Q: What is the target, and how does the starting design sit on it?

A: The target is a bacterial hemerythrin-like domain-containing protein, and the design is a 94-residue minibinder. All structures here are computed, and every verdict on binding is a prediction from the modelled interface, not a measurement.

Q: These are the sequences.

Target: MAIVAWNEAFVTGVVTIDQQHRQLFDILNRLHDKSLNAHSDRTDLQASLDRLDQYARFHFTEEERLMEAGRYPDLELHRQSHERFRQKLAELKQLAEEGDLREAFAASLSFLLEFLVRHVQQEDRLYVPWVGRG

Starting binder: QKFIFSSSKDLRFQFSLRFLLNYLKKNGDSPESKKIIKDIEEILRKKIVDRESVLDIARRIKKLVGDDSLVKSFLKNLLDFIGDIDADAFFASQ

This is the structural model for those sequences.
């Protein structure tokens, strides 16, 4: 069973962004499943964080392109949020390599949950009125 | 003190309950685990819960699972939801 399920509360109405946000749910659900599996190891966590990194590189680039084309006035604040994400992800990757595995899973799940709540549900909605209006 | 939760604002709480539910289903096989599972399932179905029920579930899971950093993280989210609980004191007790 998925620990988080896509629903209307997450819909922005920008089709490409909604599709990309659904990918984040898959990453989070798979990380959750790995955290409960007694056989999951450091390599499993590292793979999840690498997938998250690849997702973020693609997703943030697309968001910033849409915001720039639409002349969203707070683009630089949104870019700062993306930069804070990248910095935290680098810390999690280091923790996954060098730290306690259970703590690394906990920190990674908590980070993704907070990202979903603060960024996906809140920050990403602010630019929606500007998309396609440039 | 009762809480209604079903909005995006309460995602941390809902996620944490579902995590703990799934953890118990995967790793718990005691009568107490099964009872806690049923209690969590009822809360998720009704989307209404009181402060004491959340605190009771948190205490029972802490007692059952012990010192697991992953589980403690999500128990802390339950405590944060109801508010006015010193998480360090909660985990240091017993």
């Amino acid at each position: 069973m998925a620990i988080v399920a896509w629903n209307e509360a997450f819909v922005t109405g920008v089709v490409t962004i909604d599709q990309q946000h659904r990918q984040l749910f898959d990453i989070l659900n798979r990380l959750h499943d790995k955290s409960l599996n007694a056989h999951s190891d450091r390599t499993d966590l590292q793979a999840s964080l690498d997938r998250l990194d690849q997702y973020a590189r693609f997703h943030f680039t697309e968001e910033e392109r849409l915001m720039e084309a639409g002349r969203y006035p707070d683009l630089e604040l949104h870019r700062q949020s993306h930069e804070r994400f990248r910095q935290k992800l680098a810390e999690l990757k280091q923790l996954a390599e060098e730290g306690d595995l259970r703590e690394a899973f906990a920190a990674s799940l908590s980070f993704l949950l907070e990202f979903l709540v603060r960024h996906v549900q809140q920050e990403d909605r602010l630019y929606v009125p500007w998309v396609g209006r440039g | 003190q009762k809480f209604i939760f079903s909005s995006s604002k309460d995602l941390r709480f809902q996620f944490s309950l579902r995590f703990l539910l799934n953890y118990l289903k995967k790793n718990g096989d005691s009568p107490e685990s099964k009872k806690i599972i049923k209690d969590i399932e009822e809360i998720l179905r009704k989307k209404i819960v009181d402060r004491e029920s959340v605190l009771d579930i948190a205490r029972r899971i802490k007692k059952l699972v012990g010192d697991d950093s992953l589980v403690k993280s999500f128990l802390k989210n339950l405590l944060d939801f109801i508010g006015d609980i010193d998480a360090d004191a909660f985990f240091a007790s017993q």

Which residues meet?

A: Along the binder's first helix, L11, F15, F19 and Y23 cover a hydrophobic stretch of the target that includes I3, L36, L113 and V117. Binder N22 hydrogen-bonds to target H32, and binder R12 forms a salt bridge with target E114. From the fourth helix, L70 sits among the target's S35, R102, F105 and A106, while F74 touches its L109. In a nearby binder loop, D68 pairs with target R102.

Q: Suppose the binder carries R12→E/N22→H. Is it predicted to bind more poorly?

A: No, about as well as before. At binder position 12, glutamate gives up the salt bridge to target E114 and finds no steady partner. H22 keeps the hydrogen bond to target H32 and also touches M1, so histidine appears able to stand in for asparagine. The starting design remains the parent, the best so far, on which each variant is built.

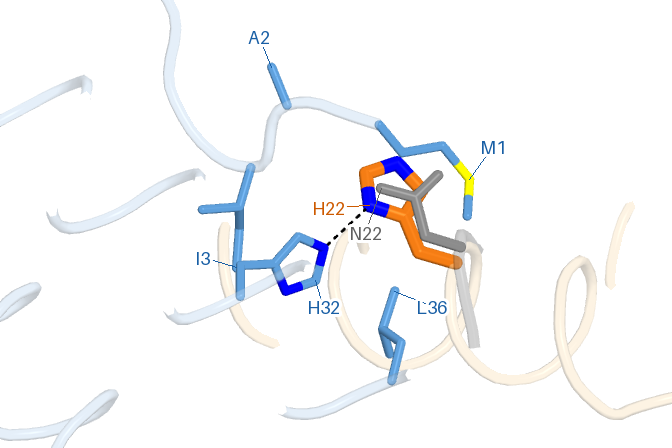
N22→H beside target M1, H32 and L36, with the old side chain gray, the new one orange and target residues blue. Dashes in these pictures mark polar contacts in a single prediction; the text follows the consensus of the predictions, so the two can differ.

Q: Which direction does predicted binding move with N22→A?

A: Sharply downward. Asparagine both lies against target H32 and hydrogen-bonds to it, whereas alanine touches only M1. A methyl group offers neither the reach nor the polar atoms, which probably explains the drop.

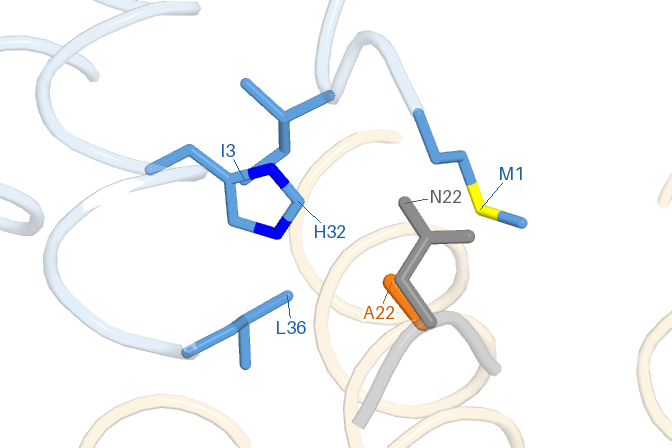
N22→A with target M1, I3 and H32.

Q: Is Y23→Q expected to enhance or reduce affinity?

A: It is expected to reduce it. The tyrosine ring rests on target L36, but glutamine only grazes L36 and R102. Binder F19 also loses L36, and binder L70 loses target S35. A flexible amide seems a poor cover for this leucine.

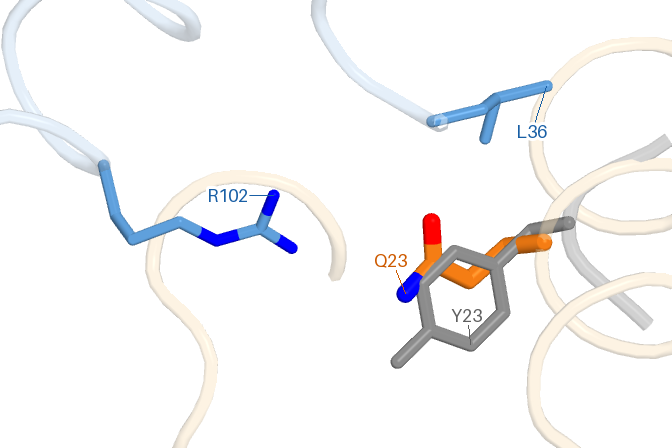
Y23→Q with target L36 and R102.

Q: With L70→N, would the modelled binding be poorer?

A: Yes, much poorer. Leucine fills the space among target S35, R102, F105 and A106. Asparagine just brushes R102 and A106, and binder F74 comes away from target L109. The site likely needs a nonpolar side chain.

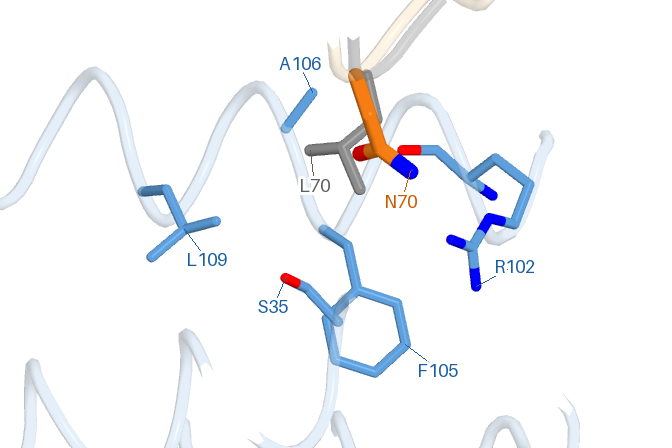
L70→N amid target S35, R102, F105 and A106.

Q: Where does L70→Q take predicted binding?

A: Downward. Glutamine hydrogen-bonds to target S35 and R102 and still touches A106, but loses leucine's contact with F105. Those bonds may explain why it suffers less than asparagine, yet they apparently cannot replace hydrophobic packing.

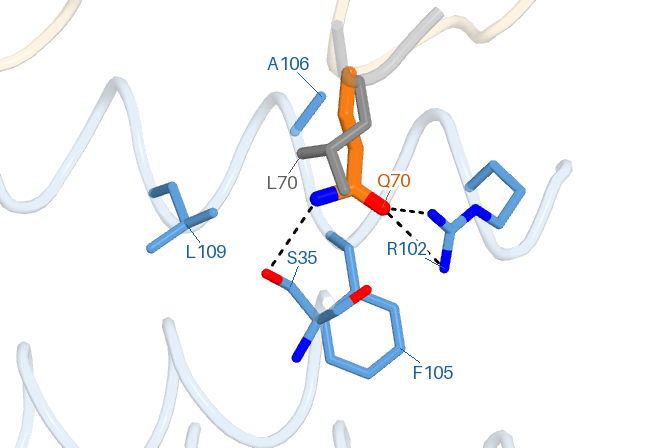
L70→Q amid target S35, R102, F105 and A106.

Q: Should N22→K/S69→A raise or lower the computed affinity?

A: Lower it, by a wide margin. K22 gains a salt bridge to target D33 and a hydrogen bond to the M1 backbone, but lies against H32 without bonding to it. A69, in the fourth helix, touches target E103, which serine only skimmed. The mutations are not separated here, though losing the H32 bond fits the result for alanine at 22.

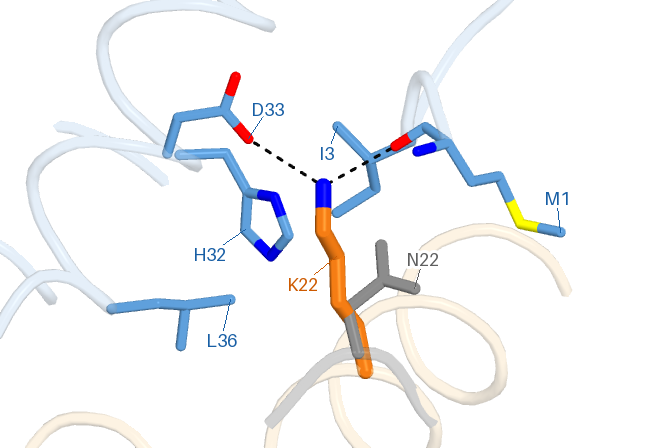
N22→K with target M1, H32, D33 and L36.

Q: Suppose S69→N/F74→V is present. Is the prediction a poorer binder?

A: No, it is about level. N69 hydrogen-bonds to target D100 and rests against E103, while V74 lacks phenylalanine's contact with target L109. Either a gain offsets a loss or neither matters much. The parent stays.

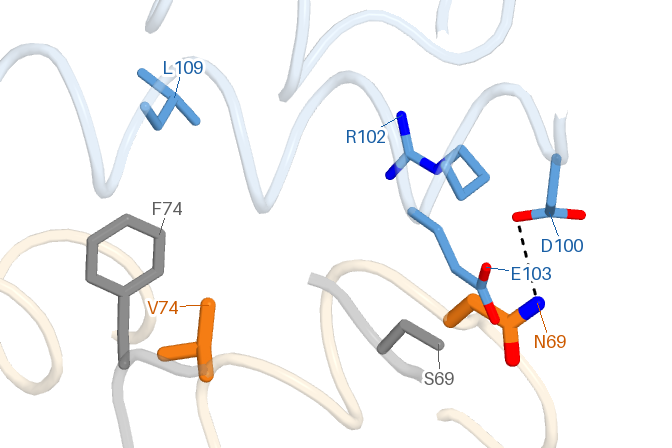
S69→N/F74→V with target D100, R102, E103 and L109.

Q: Which way does modelled binding go with L70→V?

A: Upward, and this variant becomes the parent. Valine lets go of target S35 but keeps R102, F105 and A106. Elsewhere, binder R18 hydrogen-bonds to the backbone of target I3, and binder R18 and L21 reach target M1, while some contacts with L113 and L28 lapse. A smaller side chain that is still hydrophobic may let the binder settle more comfortably.

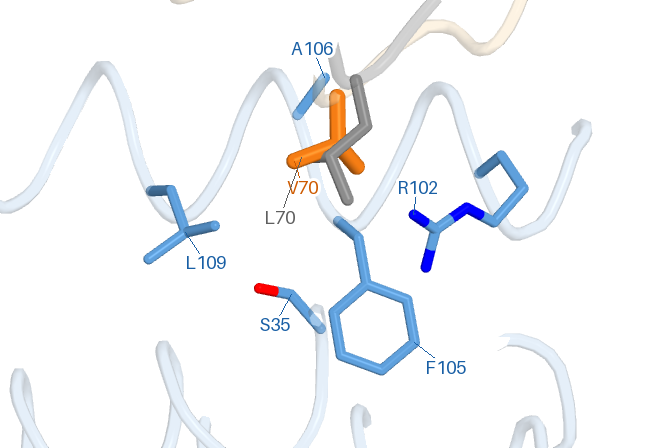
L70→V amid target R102, F105, A106 and L109.

Q: Is R18→K/K26→Y expected to strengthen or weaken binding?

A: The expectation is weaker binding. In the first helix, K18 still touches target I3 but loses arginine's bond to its backbone and the contact with M1. Y26 keeps lysine's contact with target L36 and adds N37. Arginine's longer, forked tip may suit the target's N-terminal loop better, but either mutation could be responsible.

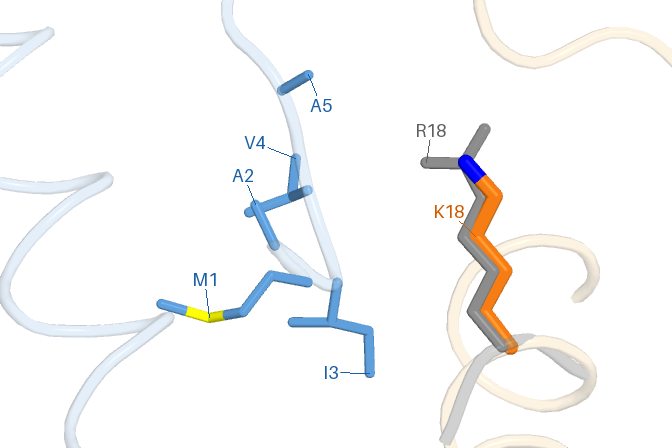
R18→K along target M1, A2, I3 and V4.

Q: Would F19→I/D68→Y make this a poorer binder in the prediction?

A: Yes, far poorer. I19 keeps target I3 and H32 but trades L36 for L109, and neighbouring binder residues lose contacts with I3 and H32. Y68 forfeits the salt bridge to target R102 and gains no steady contact. Losing either the ring or the charge could be costly, and this variant cannot tell them apart.

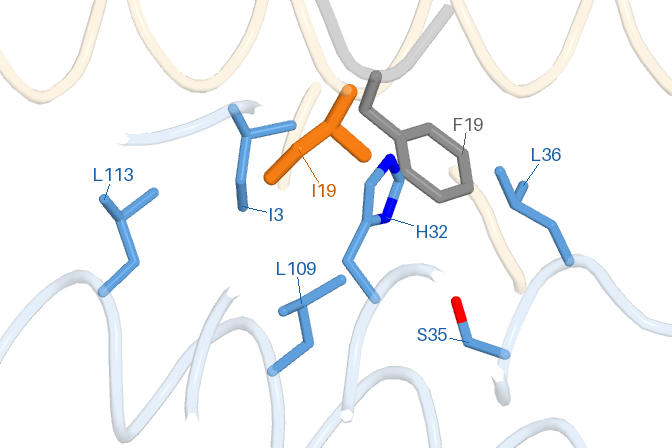
F19→I with target I3, H32, L36 and L109.

Q: In which direction does N27→Y move predicted binding?

A: Downward. Asparagine, in the first helix, hydrogen-bonds to the backbone of target L36. Tyrosine keeps that bond, adds one to the A38 backbone and leans on L36. Meanwhile binder R18 and L21 lose target M1, R18 loses its bond to I3, and binder L11 and R12 gain contacts around target L113. The bulkier ring may shift the helix, but the contacts do not clearly explain the decline.

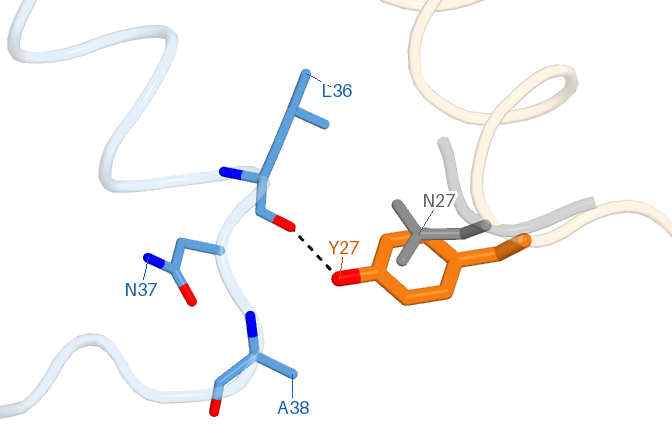
N27→Y with target L36, N37 and A38.

Q: Is F74→A expected to be enhancing or reducing for affinity?

A: It is expected to be neither. In this parent, phenylalanine touches target I3, L109 and L113, and alanine holds none of them. Binder L11 and R12 pick up L113, which may compensate. Together with the valine variant, this suggests the ring is dispensable. The parent is unchanged.

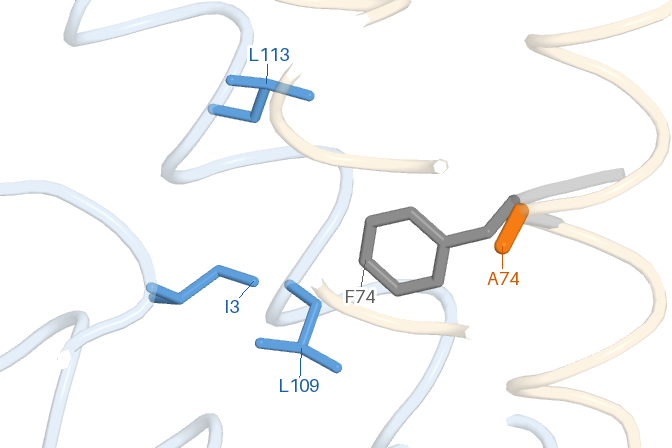
F74→A with target I3, L109 and L113.

Q: Suppose the design has F19→Y/L21→T. Does modelled binding suffer?

A: No, it holds about steady. Y19 keeps phenylalanine's contacts with target I3, H32 and L36 and adds hydrogen bonds to S35, while T21 only grazes target M1, where leucine rested. The site seems to accept either aromatic ring, but the pair brings no net gain and is not carried forward.

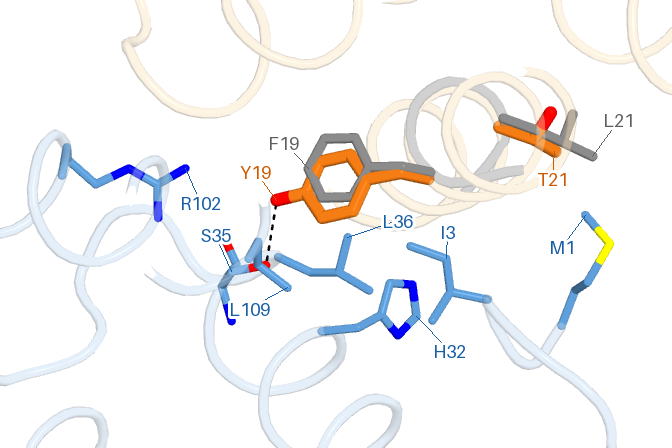
F19→Y/L21→T with target M1, I3, H32, S35 and L36.

Q: Where does predicted binding go with F15→L/S69→A?

A: Upward, so both mutations join V70 in the new parent. L15 keeps target I3, V4 and L113 but releases L116, which binder L11 takes up. A69 touches target R102 and E103, as serine does in the previous parent. Leucine may fit more easily, and alanine generally favors a helix, but neither can be credited alone. Binder R18 loses its bond to the target I3 backbone here, so that bond appears optional.

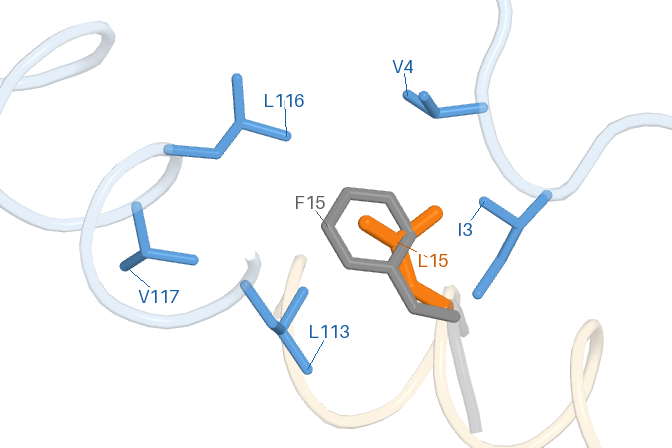
F15→L with target I3, V4, L113 and L116.

Q: Is K25→R expected to enhance affinity or reduce it?

A: Neither is expected. Both side chains keep a positive charge on the first helix and only skim target M1. Binder K26 gains a contact with target N37, but position 25 appears peripheral, and the parent stands.

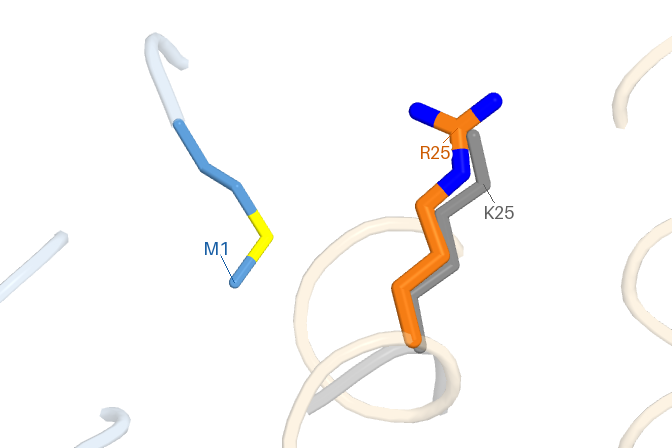
K25→R near target M1.

Q: With N27→Y/S73→E, would the binder be predicted to do worse?

A: Yes, worse. Y27 again bonds to the backbone of target L36 and A38. In the fourth helix, E73 touches and hydrogen-bonds to target S110, which this parent's serine hardly reaches. The added contacts do not explain the result. Tyrosine at 27 is the likelier cause, given its effect alone, while the glutamate's own effect is unknown.

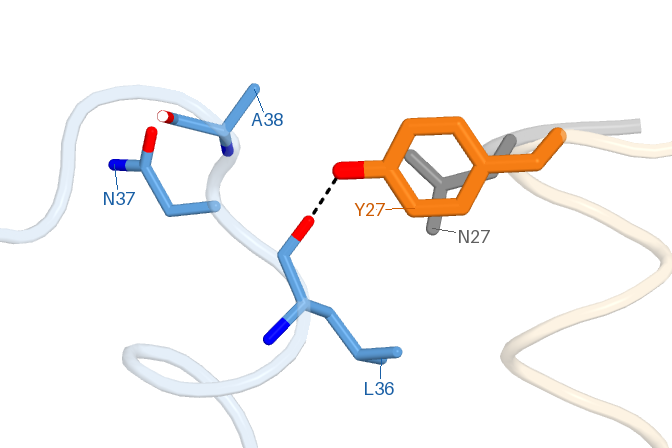
N27→Y beside target L36, N37 and A38.

Q: Which direction does computed binding take with D68→Y?

A: Steeply downward. The salt bridge to target R102 disappears, and tyrosine finds no lasting partner. Binder A69 also loses target R102 and E103, and binder N27 loses its bond to the target L36 backbone. The aspartate probably anchors this side of the interface, and its loss may be enough to account for the F19→I/D68→Y result.

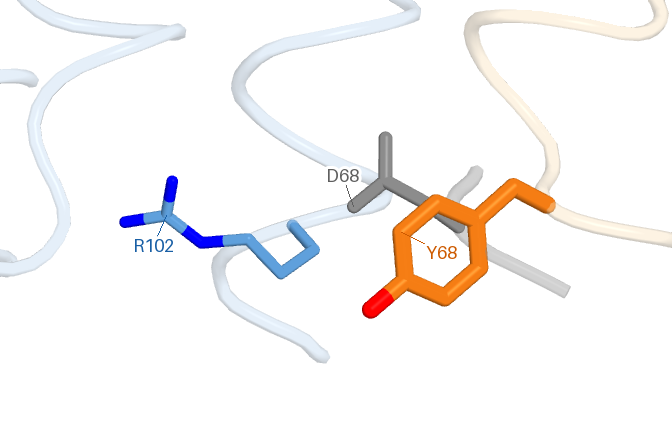
D68→Y with target R102.

Q: Which design comes out best overall?

A: The one carrying F15→L/S69→A/L70→V. Its predicted binding is far better than the starting design's, and its interface is modelled with confidence.

Final binder: QKFIFSSSKDLRFQLSLRFLLNYLKKNGDSPESKKIIKDIEEILRKKIVDRESVLDIARRIKKLVGDDAVVKSFLKNLLDFIGDIDADAFFASQ

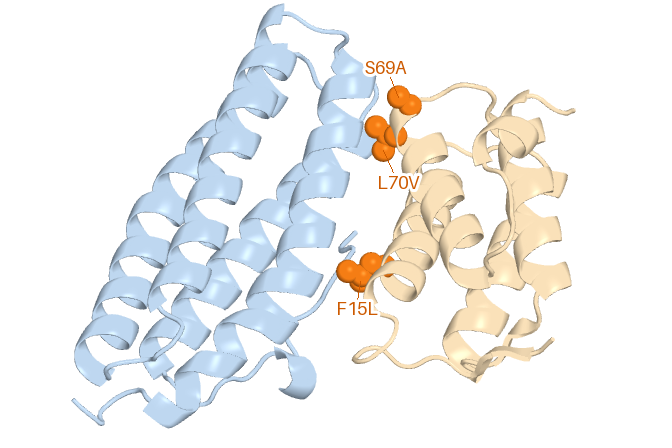
The final complex, with the target pale blue, the binder pale orange and the side chains that differ from the start as orange spheres.

Q: What does this target want from a binder?

A: The predictions favor a hydrophobic face held by particular polar contacts. The clearest of these are binder D68, paired with target R102, and a side chain at binder position 22 that hydrogen-bonds to target H32, either asparagine or apparently histidine. At binder position 70 they favor a compact nonpolar residue against target R102, F105 and A106, with valine ahead of leucine.

On the binder's first helix, they favor keeping Y23 over target L36, with phenylalanine or tyrosine at 19 beside target I3 and H32. L11 and L15 cover the target patch around V4, L113 and V117, though L11 is never varied and L15 is supported only together with A69. Binder positions 25 and 74 look tolerant, as do 12 and 21 on the evidence of paired mutations.

The modelled results argue against amides at binder positions 23 and 70, alanine and probably lysine at 22, and tyrosine at 27 or 68. They also caution against adding hydrogen bonds for their own sake, since Q70 and Y27 both add them and both lower predicted binding.